Substitutions in a minibinder against a bacterial N6-adenine-specific methyltransferase

The target was a bacterial N6-adenine-specific methyltransferase, with this sequence: MRIIAGEAKNRIIKTRKGFDTRPTLESVKESLFSIIAPYIEGSVFLDLFSGSGSISLEAISRGAKRAVMIEKDGEALKYIIENIDNLGFSDRCRAYKNDVIRAIEILGRKNEKFDIIFYGSSLSR

The starting minibinder had this sequence: MSEKIAEDPSRLLGNEEAKKLLYKLFDLVDKREGLSVIFGKNVLIFIDDKIYEVPFSKLEEFLKKFE

Backbone model:
């Protein structure tokens, strides 16, 4: 899958073989970001089921301030970390191995603030 | 009251009733191979190649349409 816009436009996001992209999935990401465009700049993004990190990394490329990514699968997390490093977003992104329910409890207890909370189940799995 | 909650979606993470609705939404998204986005005043929900913008106050009614 590819970054559509922003500072990392046209950069490739690596995904597990057979799960990366279809033309429909890229058009869905473009449509989503067209709707949320007014809210992205300077936003803090929480990504609860990150897959390859495609949604969060797109947000950072478009001007989001910070992204926290949750992924329960260790192999998927490895791709997320590689993508963060390759794009040069390490200072703006954190990725954690955790399940969604546990992450929500931890983040709620820590009183961390987020402007956009994302949950996506199938785009990059 | 509701305006303050709507301006800070992080408060939804600390509200047990809000979390129950979020978990129902997550389950729906998982079953339909869809996508959902949760933010501020409204919840953006992608299901069946369509995007819906649903106020949190109407989220429970919305979920009934999809069983």

All structures and effects on binding described here were computed, and none was measured.

The first variant carried S2L, in the binder's first helix, where the serine had no lasting contact with the target. Relative to the starting design, it greatly strengthened the predicted association and became the best design so far. The leucine made no lasting contact either. Elsewhere, binder L13, F39 and L44 picked up target L107, I36 and L32, respectively, while binder D8 lost its salt bridge to target K113. The effect was presumably indirect, perhaps through how the binder sat.

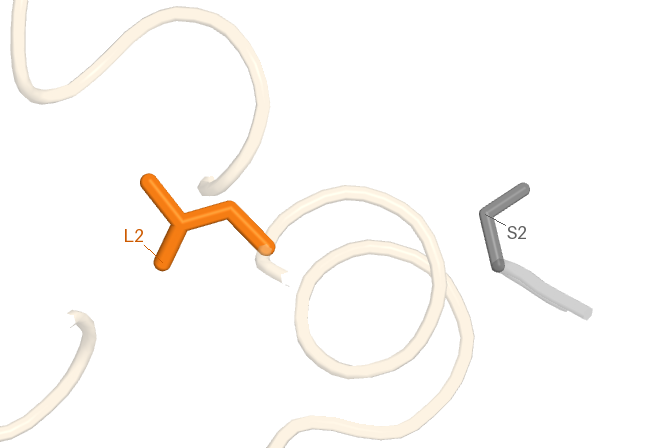
S2L, with the old binder laid onto the new pose, the old side chain gray, the new one orange, and no target residue (blue in these close-ups) near enough to draw. The close-ups each come from a single predicted structure, whose polar contacts are dashed; the discussion ignores those that don't recur across predictions.

L13A shortened a binder loop residue that had rested against target I104, L107 and F114. It was predicted to be strongly destabilizing for binding and was dropped. The variant could not be placed on the target with confidence, which suggests that the leucine anchored the loop in a hydrophobic patch that a methyl group could not fill.

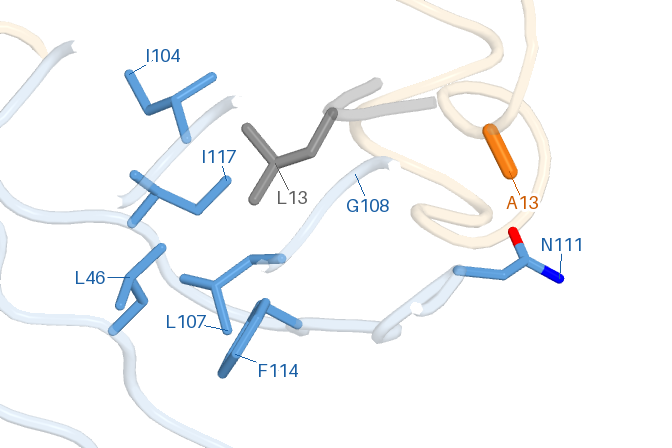
L13A laid onto the earlier design's pose, with target I104, L107 and F114.

M1N, L35H and V37A came together. Binder M1 had no stable target contact, while in the first strand L35 lay against target F118 and L123, and V37 against target L32 and F118. After these substitutions the binder was predicted to bind tighter, and all three were carried forward in the new best design so far. N1 stayed free, H35 met target V28, F118 and G120, and A37 only grazed the target. Binder R11 also gained a hydrogen bond to the backbone of target N111. The strand may have fitted better, but no single substitution can take the credit.

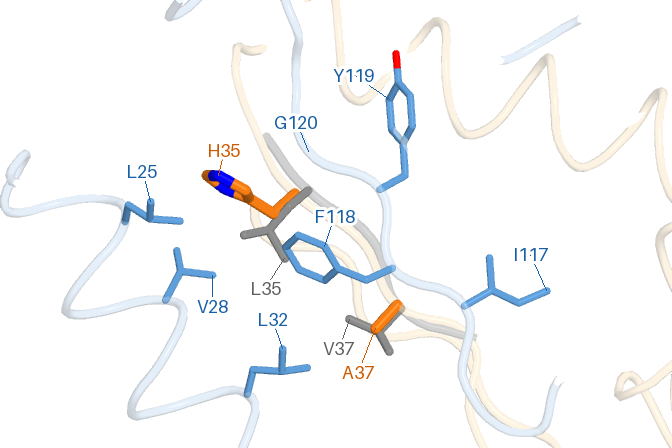
L35H and V37A, with target V28, L32, F118 and G120.

F46N replaced a ring in the binder's second strand that covered target V28, S31 and L32. Binding was predicted to be comparable, and the substitution was not kept. The asparagine only brushed target S31, but binder I51 gained contact with target I35, perhaps compensating.

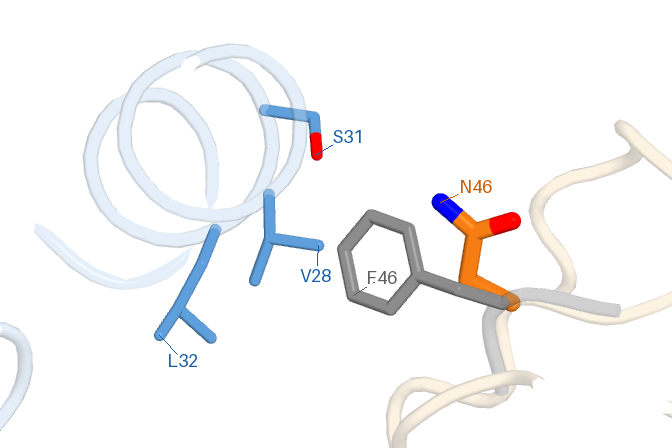
F46N, with target V28, S31 and L32.

The next variant combined L13F, Y23H and N42L. Binder L13 sat in its hydrophobic patch, Y23 in the second helix lay on target I101 and I104, and N42 grazed target Y39. Predicted affinity decreased, and the variant was set aside. F13 reached target L46 and I117 but left F114, H23 kept only target I101, and L42 had no stable contact. Binder R11 lost its hold on target N111 and K113, so the larger ring may have displaced the loop.

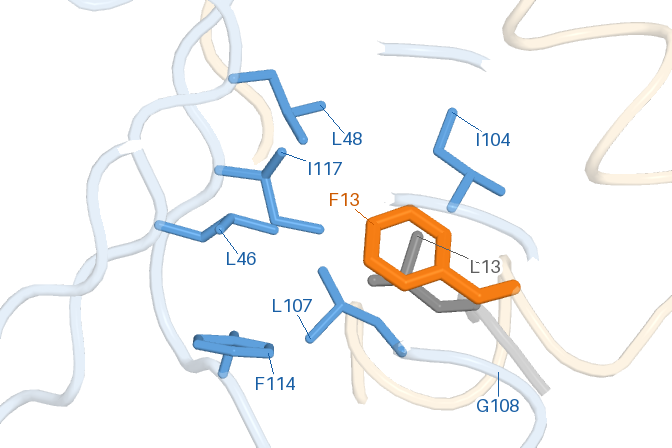
L13F, with target L46, I104, L107, F114 and I117.

A37F put a ring where the binder's alanine had lightly touched target L32, I117 and F118. Its predicted effect was to reduce binding, and alanine stayed. The ring reached well in among target L32, I36, F45, I55 and F118, yet binder R11 and L12 lost contacts. Filling this space probably shifted the binder at the loop's expense.

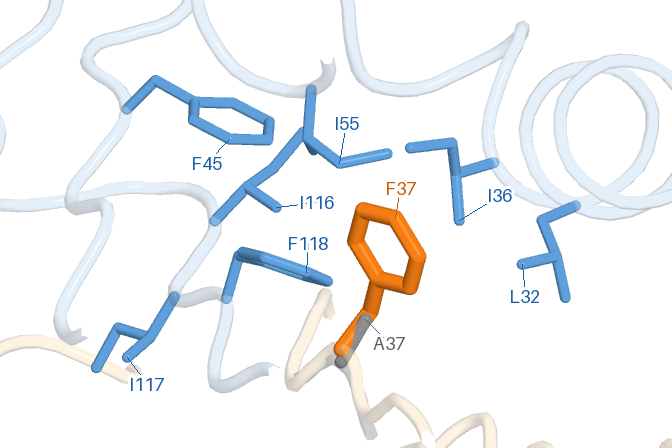
A37F, with target L32, I36, F45, I55 and F118.

H35Y, F39I and F46M changed three binder strand residues. H35 had touched target V28, F118 and G120; F39, target I35, I36, Y39 and I116; and F46, target V28, S31 and L32. The set weakened the predicted association and was discarded. Y35 added target L25, but I39 lost target I35 and M46 kept only target V28. Thinner coverage of this helical surface may have contributed, as may the loss of binder R11's contacts.

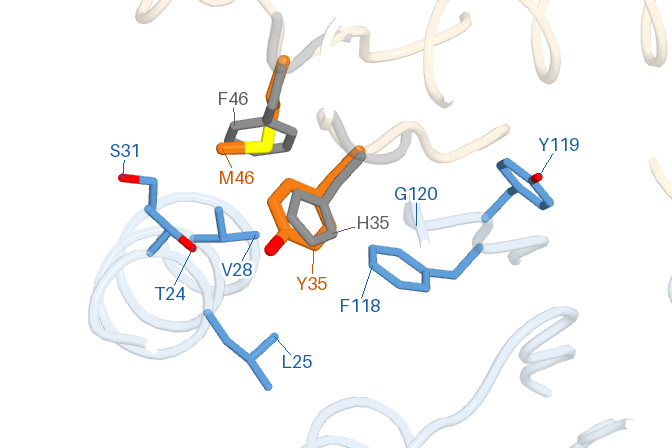
H35Y and F46M, with target L25, V28, S31 and F118.

L13F was then joined by I38A and E53Q. Besides the leucine's hydrophobic contacts, binder I38 had a backbone hydrogen bond with target I117, and E53 in the third strand grazed target I35. The combination was strongly destabilizing for modelled binding and was not retained. F13 added target L46 and I117, while A38 and Q53 kept the old contacts. However, binder S10 lost its backbone pairing with target F114, and R11 let go. Alanine, a poor strand former, may have compounded a disturbance of the loop.

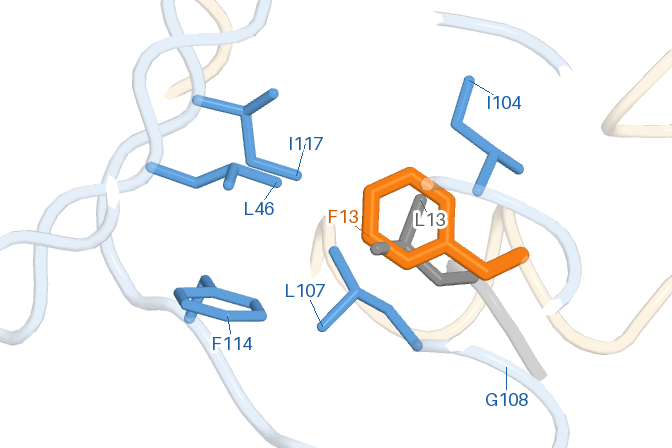
L13F, with target L46, I104, L107, F114 and I117.

S36P, I51V and E53R followed. Binder S36 paired through its backbone with target Y119, I51 brushed target S31 and I35, and E53 brushed target I35. The resulting binder was predicted to bind far more loosely and was dropped. P36 leaned on target Y119 and kept a backbone bond, V51 and R53 made only glancing contacts, and binder R11 again came away. Proline lacks an amide hydrogen and suits strand pairing poorly, making it a plausible but unisolated cause.

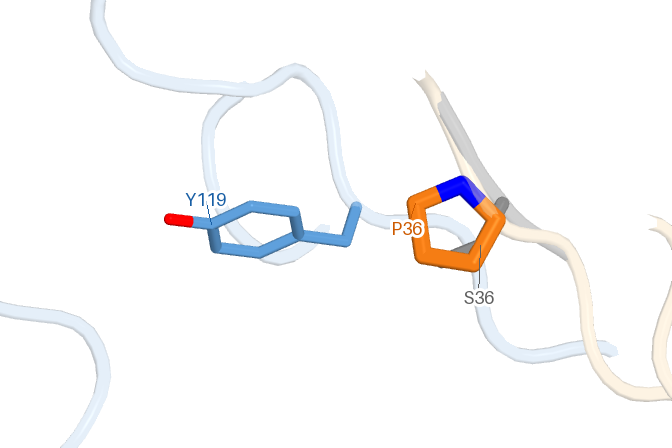
S36P, with target Y119.

L13T, G14N and N42W altered the binder leucine on target I104, L107 and F114, the glycine skimming target G108, and the asparagine skimming target Y39. Binding was expected to be poorer, so none was kept. N14 packed against target G108 and hydrogen-bonded to N111, which binder R11 released, and W42 stayed peripheral. T13 retained only target I104, probably being too small and polar for the patch.

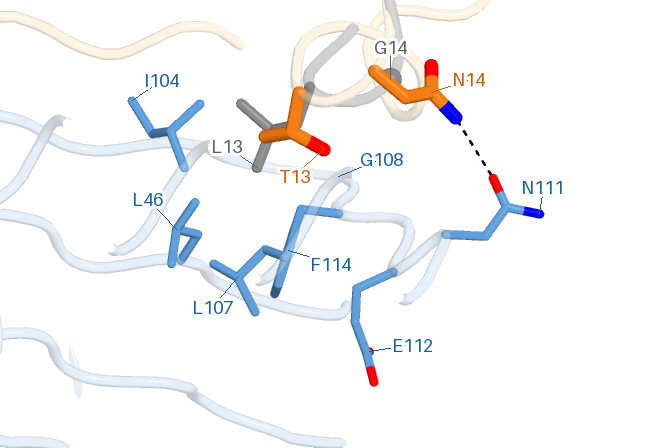
L13T and G14N, with target I104, L107, G108, N111 and F114.

Another variant paired L13F with D30E and E33T. Binder L13 filled its usual site, D30 in the second helix hydrogen-bonded to target Y119, and E33 in the following loop lay on target L123. Predicted affinity fell, and the best design so far stood. E30 extended to target S121 and S122, and T33 added target S124. F13 again traded target F114 for L46 and I117, and the hydrogen bonds of binder S10 and R11 disappeared, possibly outweighing the gains.

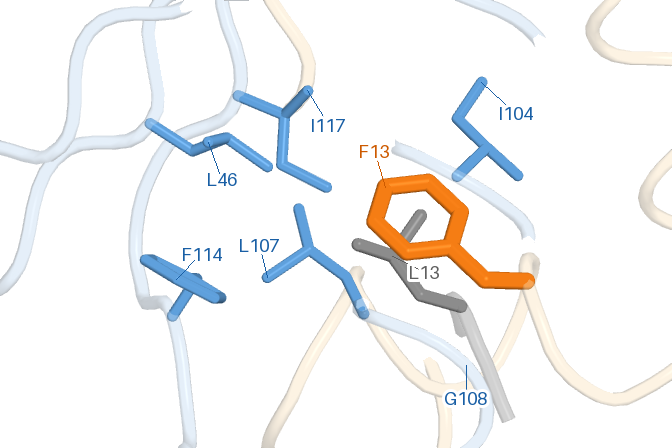
L13F, with target L46, I104, L107, F114 and I117.

R11T, K19M and I38F were tried next. Binder R11 had engaged target N111 and K113, K19 had touched target I104 and formed a salt bridge with E105, and I38 had paired with target I117. The variant reduced modelled binding and was left behind. F38 added side-chain contact with target I117, but T11 lost the hydrogen bond and M19 the salt bridge. Removing both long, positively charged side chains probably cost more than the ring supplied.

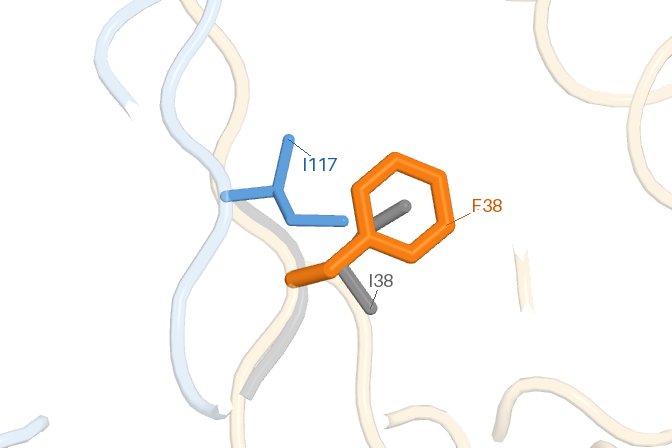
I38F, with target I117.

Y23R replaced the binder tyrosine lying across target I101 and I104. It did not appreciably alter the predicted association and was not adopted. The arginine kept target I101 and formed a salt bridge with E105, while binder F26 took up contact with target I104. Charge pairing apparently offset the lost aromatic packing.

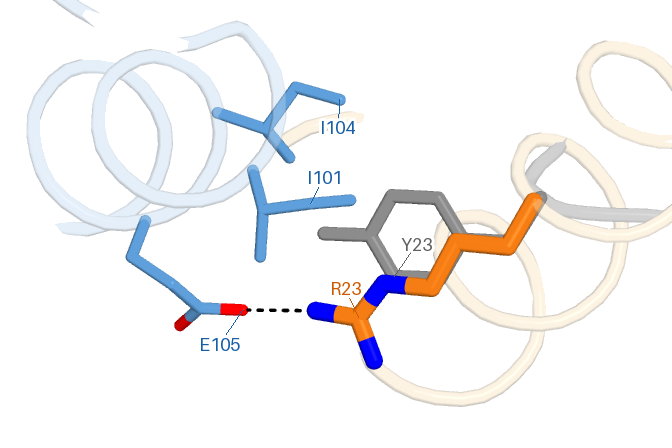
Y23R, with target I101, I104 and E105.

L22Y enlarged a residue of the binder's second helix that just reached target I104. It was predicted to destabilize binding, and leucine was retained. The tyrosine merely grazed target I117, while binder S10, R11 and L12 all lost contacts. Its bulk may have crowded the loop.

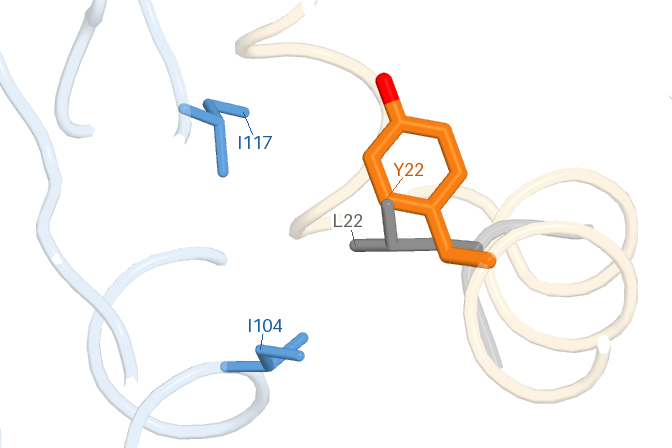
L22Y, with target I104 and I117.

S10F changed the binder loop serine that touched target K113 and paired with the backbone of target F114. Afterward the binder was expected to bind more loosely, so serine stayed. The ring lay against target K113 and D115, but the pairing vanished, along with contacts from binder R11 and L12. A large hydrophobic group seemed ill suited to this charged spot.

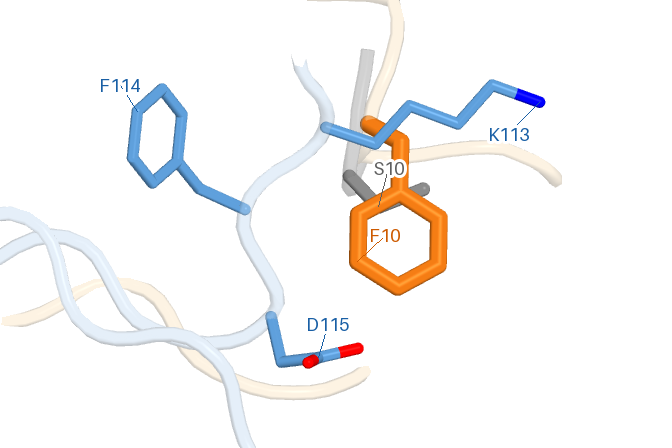
S10F, with target K113, F114 and D115.

S36V altered the binder strand residue paired with target Y119. Predicted binding was comparable, and the substitution was not carried on. Valine preserved the backbone bond and added packing against that tyrosine. It suits a strand, but the backbone seemed to matter more here than the side chain.

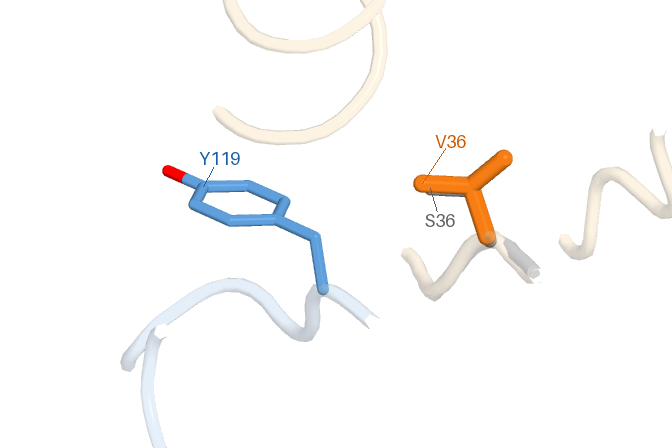
S36V, with target Y119.

L12F, G14M and L22Y came as a set. Binder L12 had rested on target I117, while G14 and L22 had skimmed target G108 and I104, respectively. Predicted affinity dropped sharply, and the set was rejected. M14 settled against target G108, but neither ring held a contact, and the loop lost its S10 backbone pairing and R11 hydrogen bond. Since L22Y alone had cost less, the loop substitutions probably added to the damage.

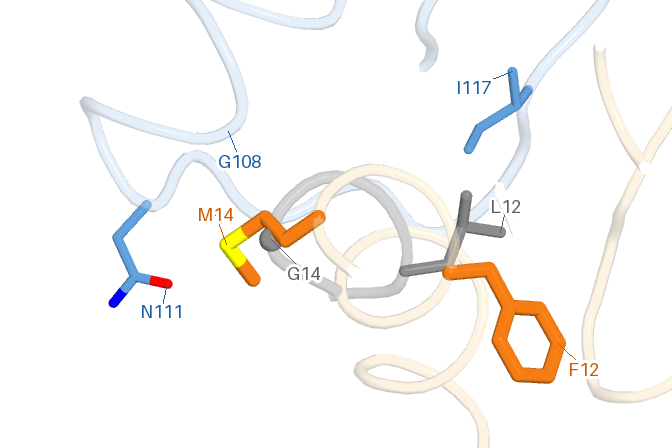
G14M and L12F, with target G108, N111 and I117.

D30E was tested alone, lengthening the binder aspartate bonded to target Y119. It did essentially nothing to predicted binding and was not kept. The glutamate held that bond, touched target S121 and added hydrogen bonds to target S122, perhaps at a cost in flexibility. The earlier loss with L13F, D30E and E33T therefore probably involved the other two substitutions.

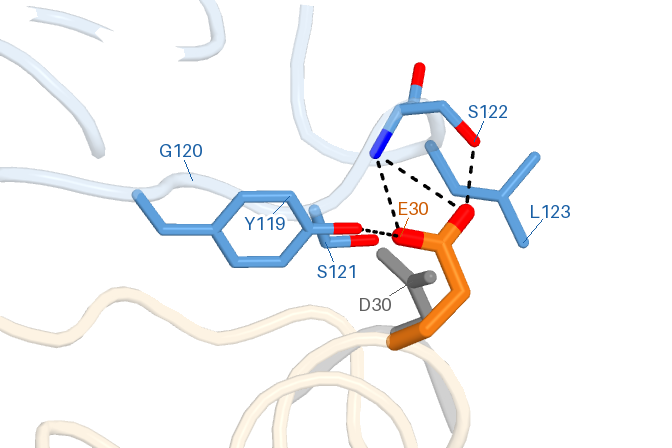
D30E, with target Y119, S121 and S122.

L22I, V29K and L44V were made together. Binder L22 had grazed target I104, V29 in the same helix had lain on target Y119 and S121, and L44 in the second strand on target I35. They greatly weakened the predicted association and were discarded. I22 had no lasting contact, K29 kept only target Y119, and V44 scarcely reached target L32 and I35. Binder R11 and L12 also lost contacts. Poorer hydrophobic fit is a likely reason, though the individual effects could not be separated.

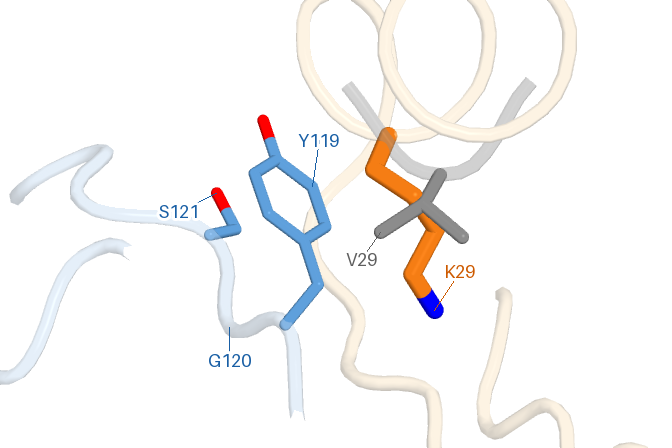
V29K, with target Y119, G120 and S121.

The best design overall carried M1N, S2L, L35H and V37A. It had a confidently modelled interface and was predicted to bind far better than the start. Its sequence was: NLEKIAEDPSRLLGNEEAKKLLYKLFDLVDKREGHSAIFGKNVLIFIDDKIYEVPFSKLEEFLKKFE

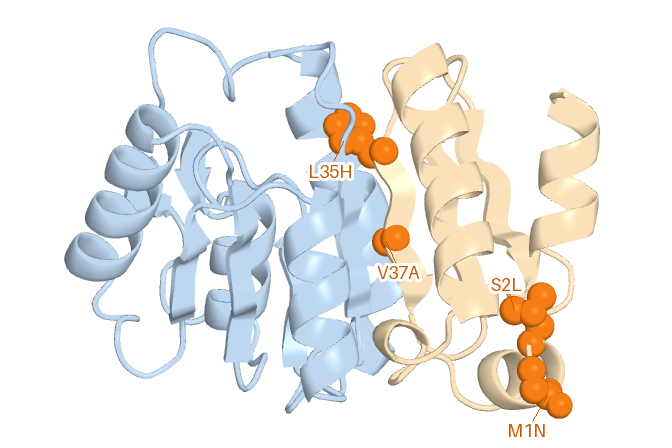
The final complex, with the target pale blue, the binder pale orange and the side chains that differ from the start as orange spheres.

The predictions favor a binder that pairs along the target's strand, through backbone bonds from binder G34, S36 and I38 to target S121, Y119 and I117, with hydrophobic packing on either side. On one side, binder L13 fills the patch at target I104, L107 and F114, and F26 covers target L48, V100 and Y119. On the other, binder H35 meets target V28 and F118, and F39 and L44 cover the helix around target I35. The favored loop keeps a small S10 paired with target F114 and R11 bonded to target N111, a bond missing from every later variant that fared worse once it had formed. Binder K19 complements target E105, and leucine at position 2 appears to help indirectly.

Some latitude is predicted at binder positions 23, 30, 36 and 46, where arginine, glutamate, valine and asparagine, respectively, were neutral. The predictions disfavor alanine at 13 and large rings at 10, 22 and 37. Less certainly, because they were tried only in combination, they also disfavor phenylalanine or threonine at 13 and proline at 36.